# Replacements in a minibinder against a bacterial glutamine amidotransferase type-2 domain-containing protein

Target sequence: MSSLKDNLLKSGKVKSSEEWDGTYDELPVVIAEDTSSLTEALQRLDTVGGYGYLAIWKKNLFLFNTKLLSKRCGVIDENGNLLKAARVPKN

Starting binder, 68 residues: NPPYYFLKDVDFNSKASLRRAARIVEDIMGIPFDPKLLDKAIEKFLKSKKKSADAFVNALMRVVVEQQ

Predicted complex (target, then binder):
Amino acid sequence: MSSLKDNLLKSGKVKSSEEWDGTYDELPVVIAEDTSSLTEALQRLDTVGGYGYLAIWKKNLFLFNTKLLSKRCGVIDENGNLLKAARVPKN
Amino acid sequence: NPPYYFLKDVDFNSKASLRRAARIVEDIMGIPFDPKLLDKAIEKFLKSKKKSADAFVNALMRVVVEQQ
Repeated sequence: MSSLKDNLLKSGKVKSSEEWDGTYDELPVVIAEDTSSLTEALQRLDTVGGYGYLAIWKKNLFLFNTKLLSKRCGVIDENGNLLKAARVPKN
Repeated sequence: NPPYYFLKDVDFNSKASLRRAARIVEDIMGIPFDPKLLDKAIEKFLKSKKKSADAFVNALMRVVVEQQ
């Protein structure tokens, strides 16, 4: 039984990072394992303007969808598959 | 008041309104919905008893998961 982080690293799409849970397309990845960690994960992404990726278990998309639709960040599943594209920052 | 501001004007009993709403969500997600799966999801939603923004968004998220 692999953790979400282990699955992301094994996907070949997420690289390890010392500061973040990983990087995807050279942007920060923060893991939200479940509903209890979602707010903190989004707050961590806010430190870089919200432009990065939230990594979730695919099954949790249904629990998170309302909160994620209003966010700039992208979303990837445990296999590094895109569930929501990151929105380009407005200037 | 609608629970999702971007869906505030949706008529959840109108297929045409639901199709327009789905395009809005599609633009937000940045991932196109498979047309066949989307059509099935809208038809199933129209036959359901509980029609809410939450239920509709969940139906669309099911399309995202299924089309992978």

The site combined a helical region of the target, bearing Leu61, Phe62, Thr66 and Leu69, with loop residues including Lys58, Asn65 and the stretch from Leu82 to Ala85. The binder's fourth helix laid Met61, Arg62, Val64 and Val65 over the area around target Leu61 and Phe62, while its Val57 and Asn58 met target Asn65. From the second helix, binder Ile28 and Met29 covered target Leu69. Binder Ile31 and Gln68 reached the target's Leu82 loop, and binder Tyr4 met target Thr66.

Every structure and effect on binding described here was predicted by computation, not measured. Each mutant was made from and compared with the best design so far, called the reference, which at first was the starting binder.

## 1. I31E+Q68R

This pair was predicted to destabilize the complex greatly. Binder Ile31 had rested against target Leu82, Leu83 and Lys84, and binder Gln68 had hydrogen-bonded to the backbone of that Leu82. The mutant could not be placed reliably. Burying a charge beside leucines is generally costly, but either replacement could have been responsible.

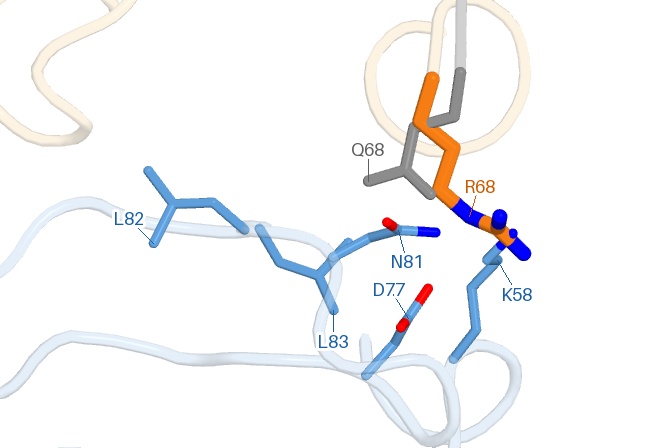
Q68R superimposed on the reference pose near target Asn81, Leu82 and Leu83, with the old side chain gray, the new one orange and target residues blue. Only one of the repeated predictions is pictured each time, with dashes for its possible hydrogen bonds; the text follows the consensus of the predictions, so the two can differ.

## 2. G30L+Q68R

Strong destabilization was predicted, and no dependable binding geometry emerged. Binder Gly30, in a loop, had only grazed target Ala85. Glycine permits backbone angles that leucine disfavors, so the loop may have been strained, although Q68R, shared with the first mutant, could explain both results.

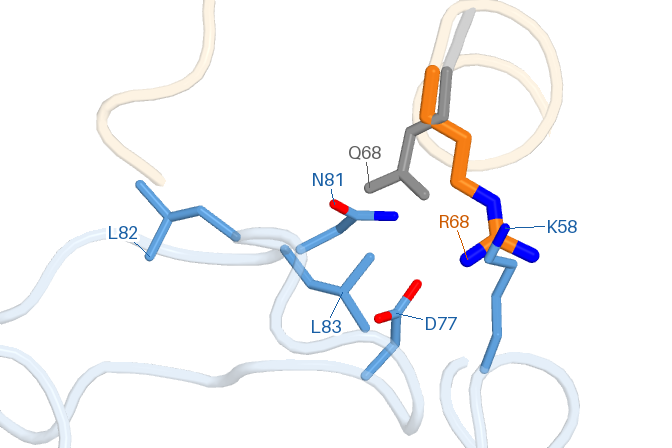
Q68R overlaid on the reference pose beside target Asp77, Asn81 and Leu82.

## 3. Y4N+M29D

Together, these replacements were predicted to destabilize the complex severely. Binder Tyr4 had packed against and hydrogen-bonded to target Thr66. Binder Met29 had touched target Leu69 and Lys84, with a backbone-to-backbone hydrogen bond to target Ala85. The mutant's position was uncertain, plausibly because short polar side chains could not supply the nonpolar surface removed.

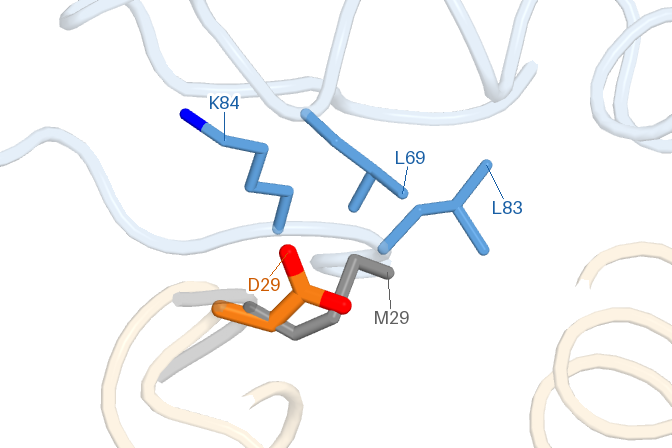
M29D on the reference pose, with target Leu69, Leu83 and Lys84.

## 4. M61Q+Q68N

The complex was predicted to be far less stable with this mutant, which had no reliable placement. Binder Met61 had lain centrally against target Leu61, Phe62 and Asn65, where a polar amide would probably fit poorly. Shortening binder Gln68 might also have put the target Leu82 backbone out of reach, but the effects were not separated.

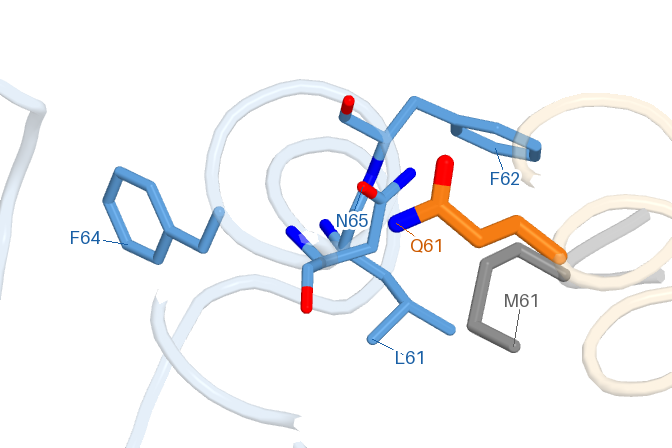
M61Q on the reference pose, among target Leu61, Phe62, Phe64 and Asn65.

## 5. M29I+D34S

Predicted stability was essentially unchanged, and the reference was kept. Binder Ile29 retained the backbone hydrogen bond to target Ala85 but lacked methionine's packing against target Leu69 and Lys84. Binder loop position 34 had no persistent target contact in either form. A branched hydrophobic residue thus seemed acceptable at binder position 29.

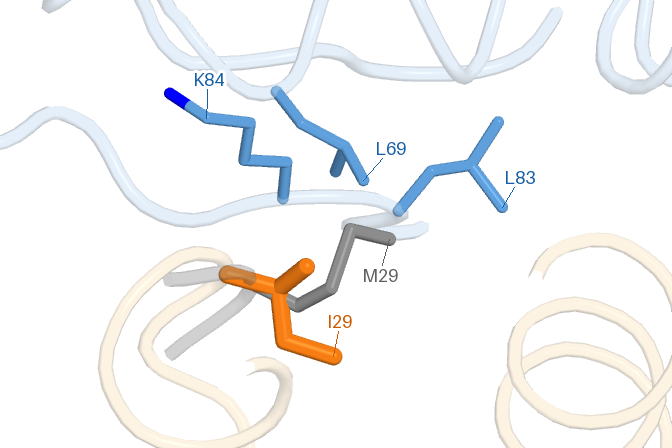
M29I beside target Leu69, Leu83 and Lys84.

## 6. I31F+N58S

This mutant was predicted to destabilize the complex. Binder Phe31 still met target Leu83 and Lys84 but no longer Leu82. Binder Ser58 only brushed target Phe62 and Asn65, without asparagine's hydrogen bond to the latter, and binder Met61 also lost its contact with target Asn65. The ring may have fitted the loop poorly, or serine may have been too short.

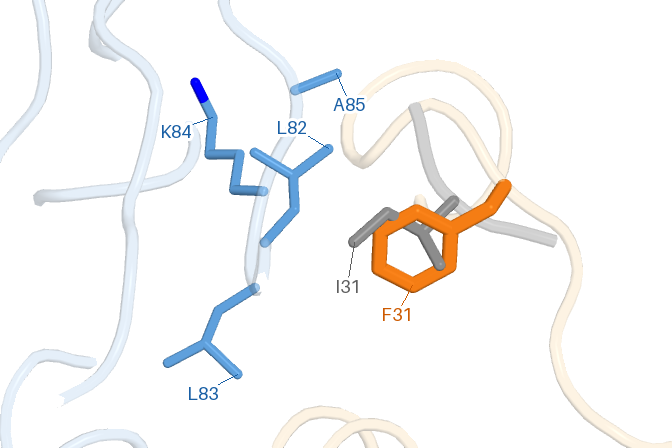
I31F against target Leu82, Leu83, Lys84 and Ala85.

## 7. N58V+M61E

The prediction was a large destabilization, with no trustworthy bound arrangement. Valine could not reproduce the side-chain hydrogen bond from binder Asn58 to target Asn65, and glutamate put a charge where binder Met61 had met target Leu61 and Phe62. As with M61Q, polarity at this hydrophobic patch was a likely, though unisolated, cause.

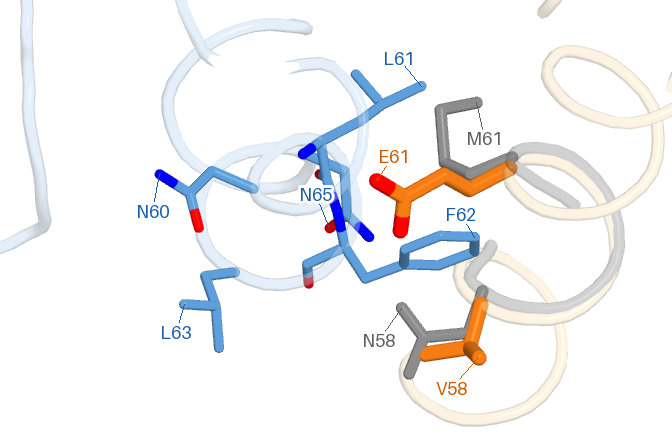
N58V+M61E overlaid on the reference pose near target Leu61, Phe62 and Asn65.

## 8. M29H+V57F

These replacements were predicted to destabilize the complex sharply, and the mutant's placement was unresolved. Histidine put a polar ring where flexible binder Met29 had fitted against target Leu69 and Lys84. Binder Val57 had sat against target Asn65, where phenylalanine may have been too bulky.

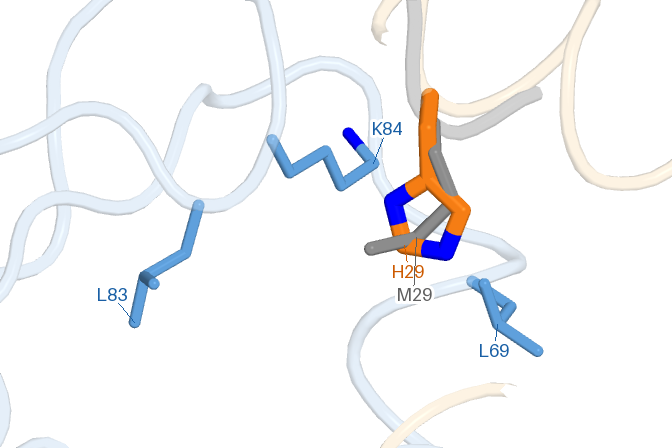
M29H superimposed on the reference pose by target Leu69, Leu83 and Lys84.

## 9. I28V+N58T

A less stable complex was predicted for this pair. Binder Val28 preserved the contact with target Leu69, whereas binder Thr58 lost the hydrogen bond to target Asn65 and merely skimmed target Phe62. Taken with N58S, this suggested that a short hydroxyl side chain substituted poorly for the amide, though the smaller valine may have contributed.

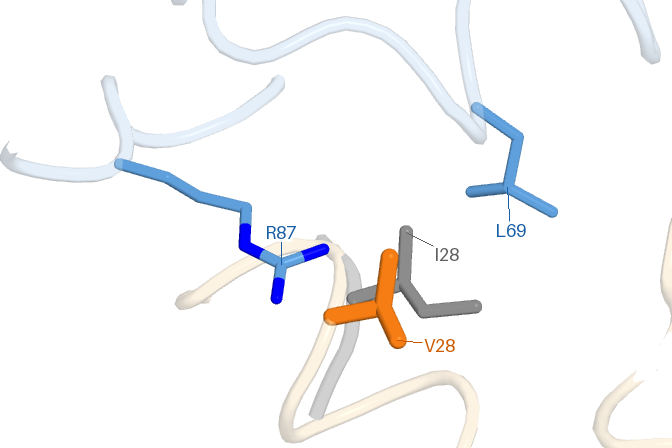
I28V with target Leu69 and Arg87.

## 10. I28M+R62A

This mutant was predicted neither to stabilize nor to destabilize the complex appreciably, and it was not carried forward. Binder Met28 packed against target Leu69 as isoleucine had, and binder Ala62 kept arginine's contact with target Phe62. The long charged side chain therefore appeared dispensable in this pairing.

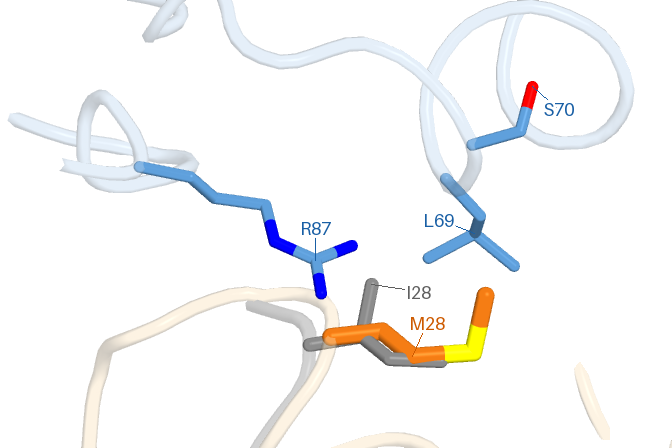
I28M near target Leu69, Ser70 and Arg87.

## 11. I28V+Q68F

Severe destabilization was predicted, leaving no convincing pose. Phenylalanine could not make binder Gln68's side-chain hydrogen bond to the target Leu82 backbone, and it added bulk. Because binder Val28 had still reached target Leu69 in the less damaging ninth mutant, Q68F was the likelier cause.

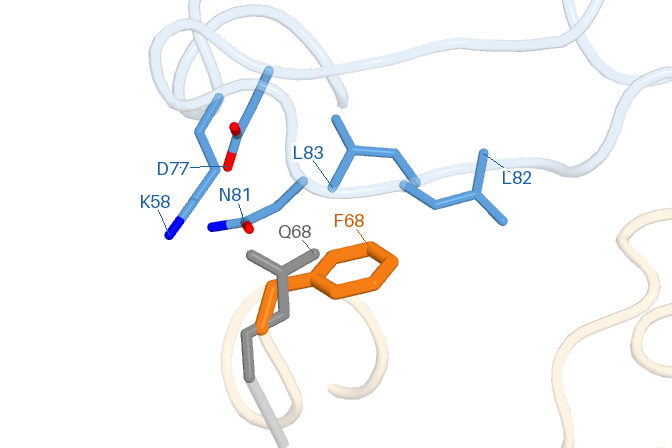
Q68F on the reference pose, beside target Asn81, Leu82 and Leu83.

## 12. P2N+M29I

This pair was predicted to stabilize the complex greatly, and the mutant became the reference. Binder Ile29 kept the packing against target Lys84 and the backbone bond to target Ala85, while giving up target Leu69. Binder position 2 had no lasting target contact before or after.

Elsewhere the interface shifted. Binder Val25 gained a contact with target Leu69, binder Tyr4 moved from target Thr66 to Ser70, and binder Asp54 settled against target Asn65, which lost its hydrogen bond to binder Asn58. Since M29I had been neutral alongside D34S, removing the proline may have helped by freeing the binder's N-terminus, but the contacts did not establish this.

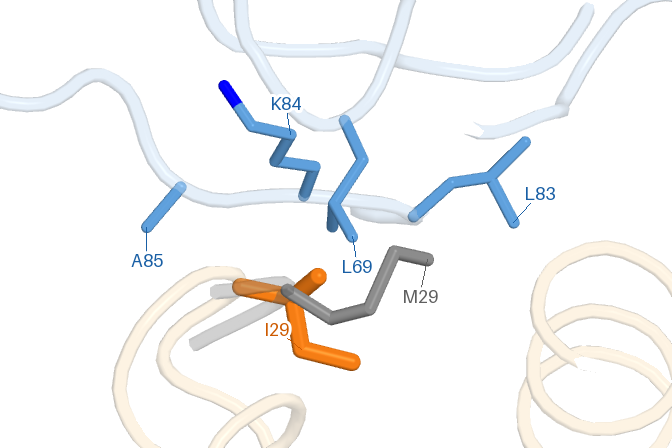
M29I with target Leu69, Leu83, Lys84 and Ala85.

## 13. Y4T+A53P

Further stabilization was predicted, so this mutant, which retained P2N+M29I, became the reference. Binder Thr4 lay against target Leu69 and Ser70 as tyrosine had, and binder Pro3 gained a contact with that serine. Binder Pro53, like alanine, hardly reached target Thr66. The smaller threonine may have let the N-terminus approach, or proline may have steadied the beginning of the fourth helix; neither was tried alone.

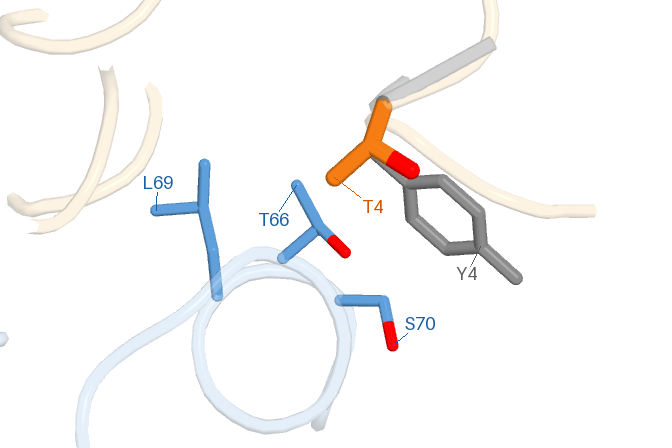
Y4T beside target Thr66, Leu69 and Ser70.

## 14. N2T+D54L

Against the new reference, these replacements were predicted to destabilize the complex strongly. Binder Asp54 had packed against target Asn65 and Thr66, hydrogen-bonding to the threonine's backbone and side chain. Leucine only grazed that threonine, and binder Thr2 lost asparagine's faint contact with target Ser70.

Binder Pro3 shifted from target Ser70 to Thr66, and binder Thr4 left target Leu69 and Ser70. New packing of binder Ile31 against target Lys84 and binder Asn58 against target Phe62 did not compensate. Losing the aspartate's hydrogen bonds was a plausible main cause.

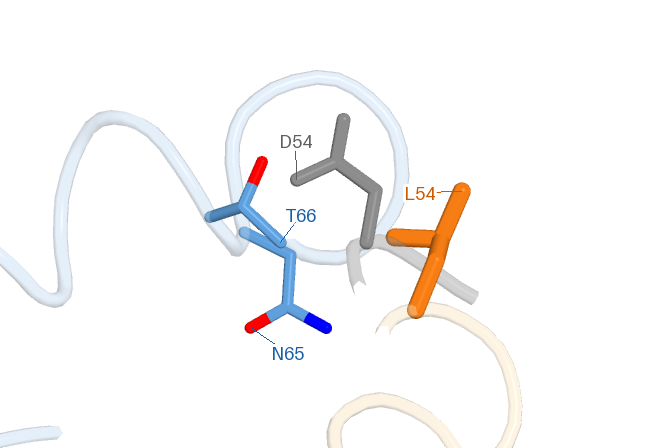
D54L next to target Asn65 and Thr66.

## 15. D54L+V57S

The complex was predicted to be heavily destabilized, and the mutant could not be positioned with confidence. Besides removing binder Asp54's hydrogen-bonding group, it replaced binder Val57, which had nestled against target Asn65, Thr66 and Leu69. Putting a nonpolar residue at a polar contact and a polar one at a packing contact probably mismatched both.

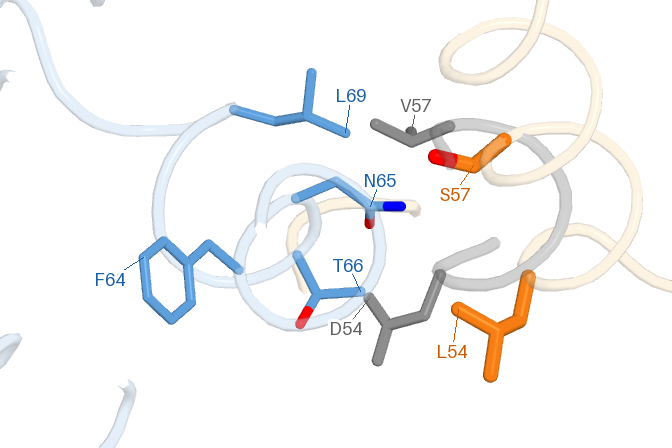
D54L+V57S overlaid on the reference pose near target Asn65, Thr66 and Leu69.

## 16. L7K+Q68N

Predicted stability stayed about level, and the reference stood. Binder Asn68 still touched target Asn81 but lost the bond to the target Leu82 backbone, which suggested that this bond was not essential here. Binder Lys7 lost leucine's slight contact with target Thr66.

Binder Pro3 moved from target Ser70 to Thr66, and binder Thr4 left target Leu69 and Ser70. Binder Tyr5 may have compensated by packing against target Leu69 and hydrogen-bonding to the target Thr66 backbone.

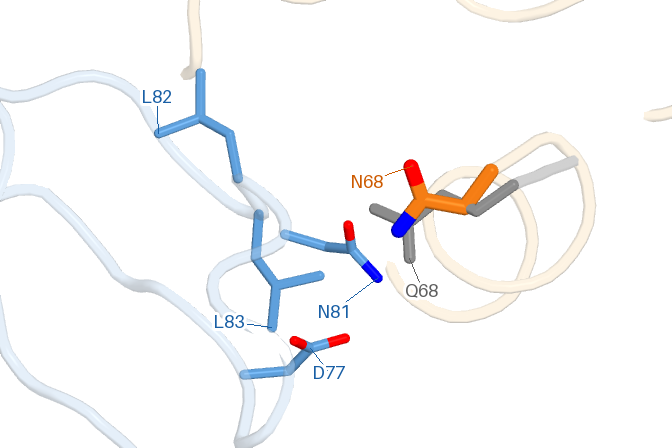
Q68N among target Asp77, Asn81, Leu82 and Leu83.

## The best design

The thirteenth mutant was the best overall: NNPTYFLKDVDFNSKASLRRAARIVEDIIGIPFDPKLLDKAIEKFLKSKKKSPDAFVNALMRVVVEQQ

It carried P2N+Y4T+M29I+A53P and was predicted to form a far more stable complex than the starting binder, with a confidently modelled interface.

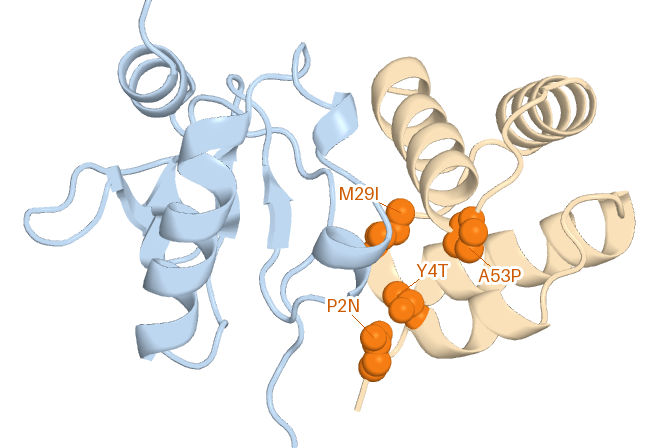
The whole final complex, with the target pale blue, the binder pale orange and side chains that differ from the start as orange spheres.

## What this target wants from a binder

The predictions favored hydrophobic side chains over the target's leucines. In the final design, binder Val25, Ile28 and Val57 covered target Leu69, binder Ile31, Met61 and Val64 gathered around target Leu83, and binder Val65 met target Lys58 and Leu61. Isoleucine or methionine appeared suitable at binder positions 28 and 29, the latter pairing its backbone with target Ala85.

Among polar residues, the predictions favored binder Asp54, bonded to target Thr66, and binder Asn58, finally bonded to the backbone of target Leu61 and Phe64. An amide suited binder position 68, near target Asn81. Binder Asn2, Thr4 and Pro53 accompanied the predicted gains, with binder Pro3 and Thr4 resting against target Ser70.

The predictions argued against charged or polar residues at binder positions 29 and 61, glutamate or phenylalanine at 31, leucine at 30 or 54, serine or phenylalanine at 57, shorter side chains at 58, and arginine or phenylalanine at 68. Because every mutant carried a pair of replacements, each preference at a single position remained an inference.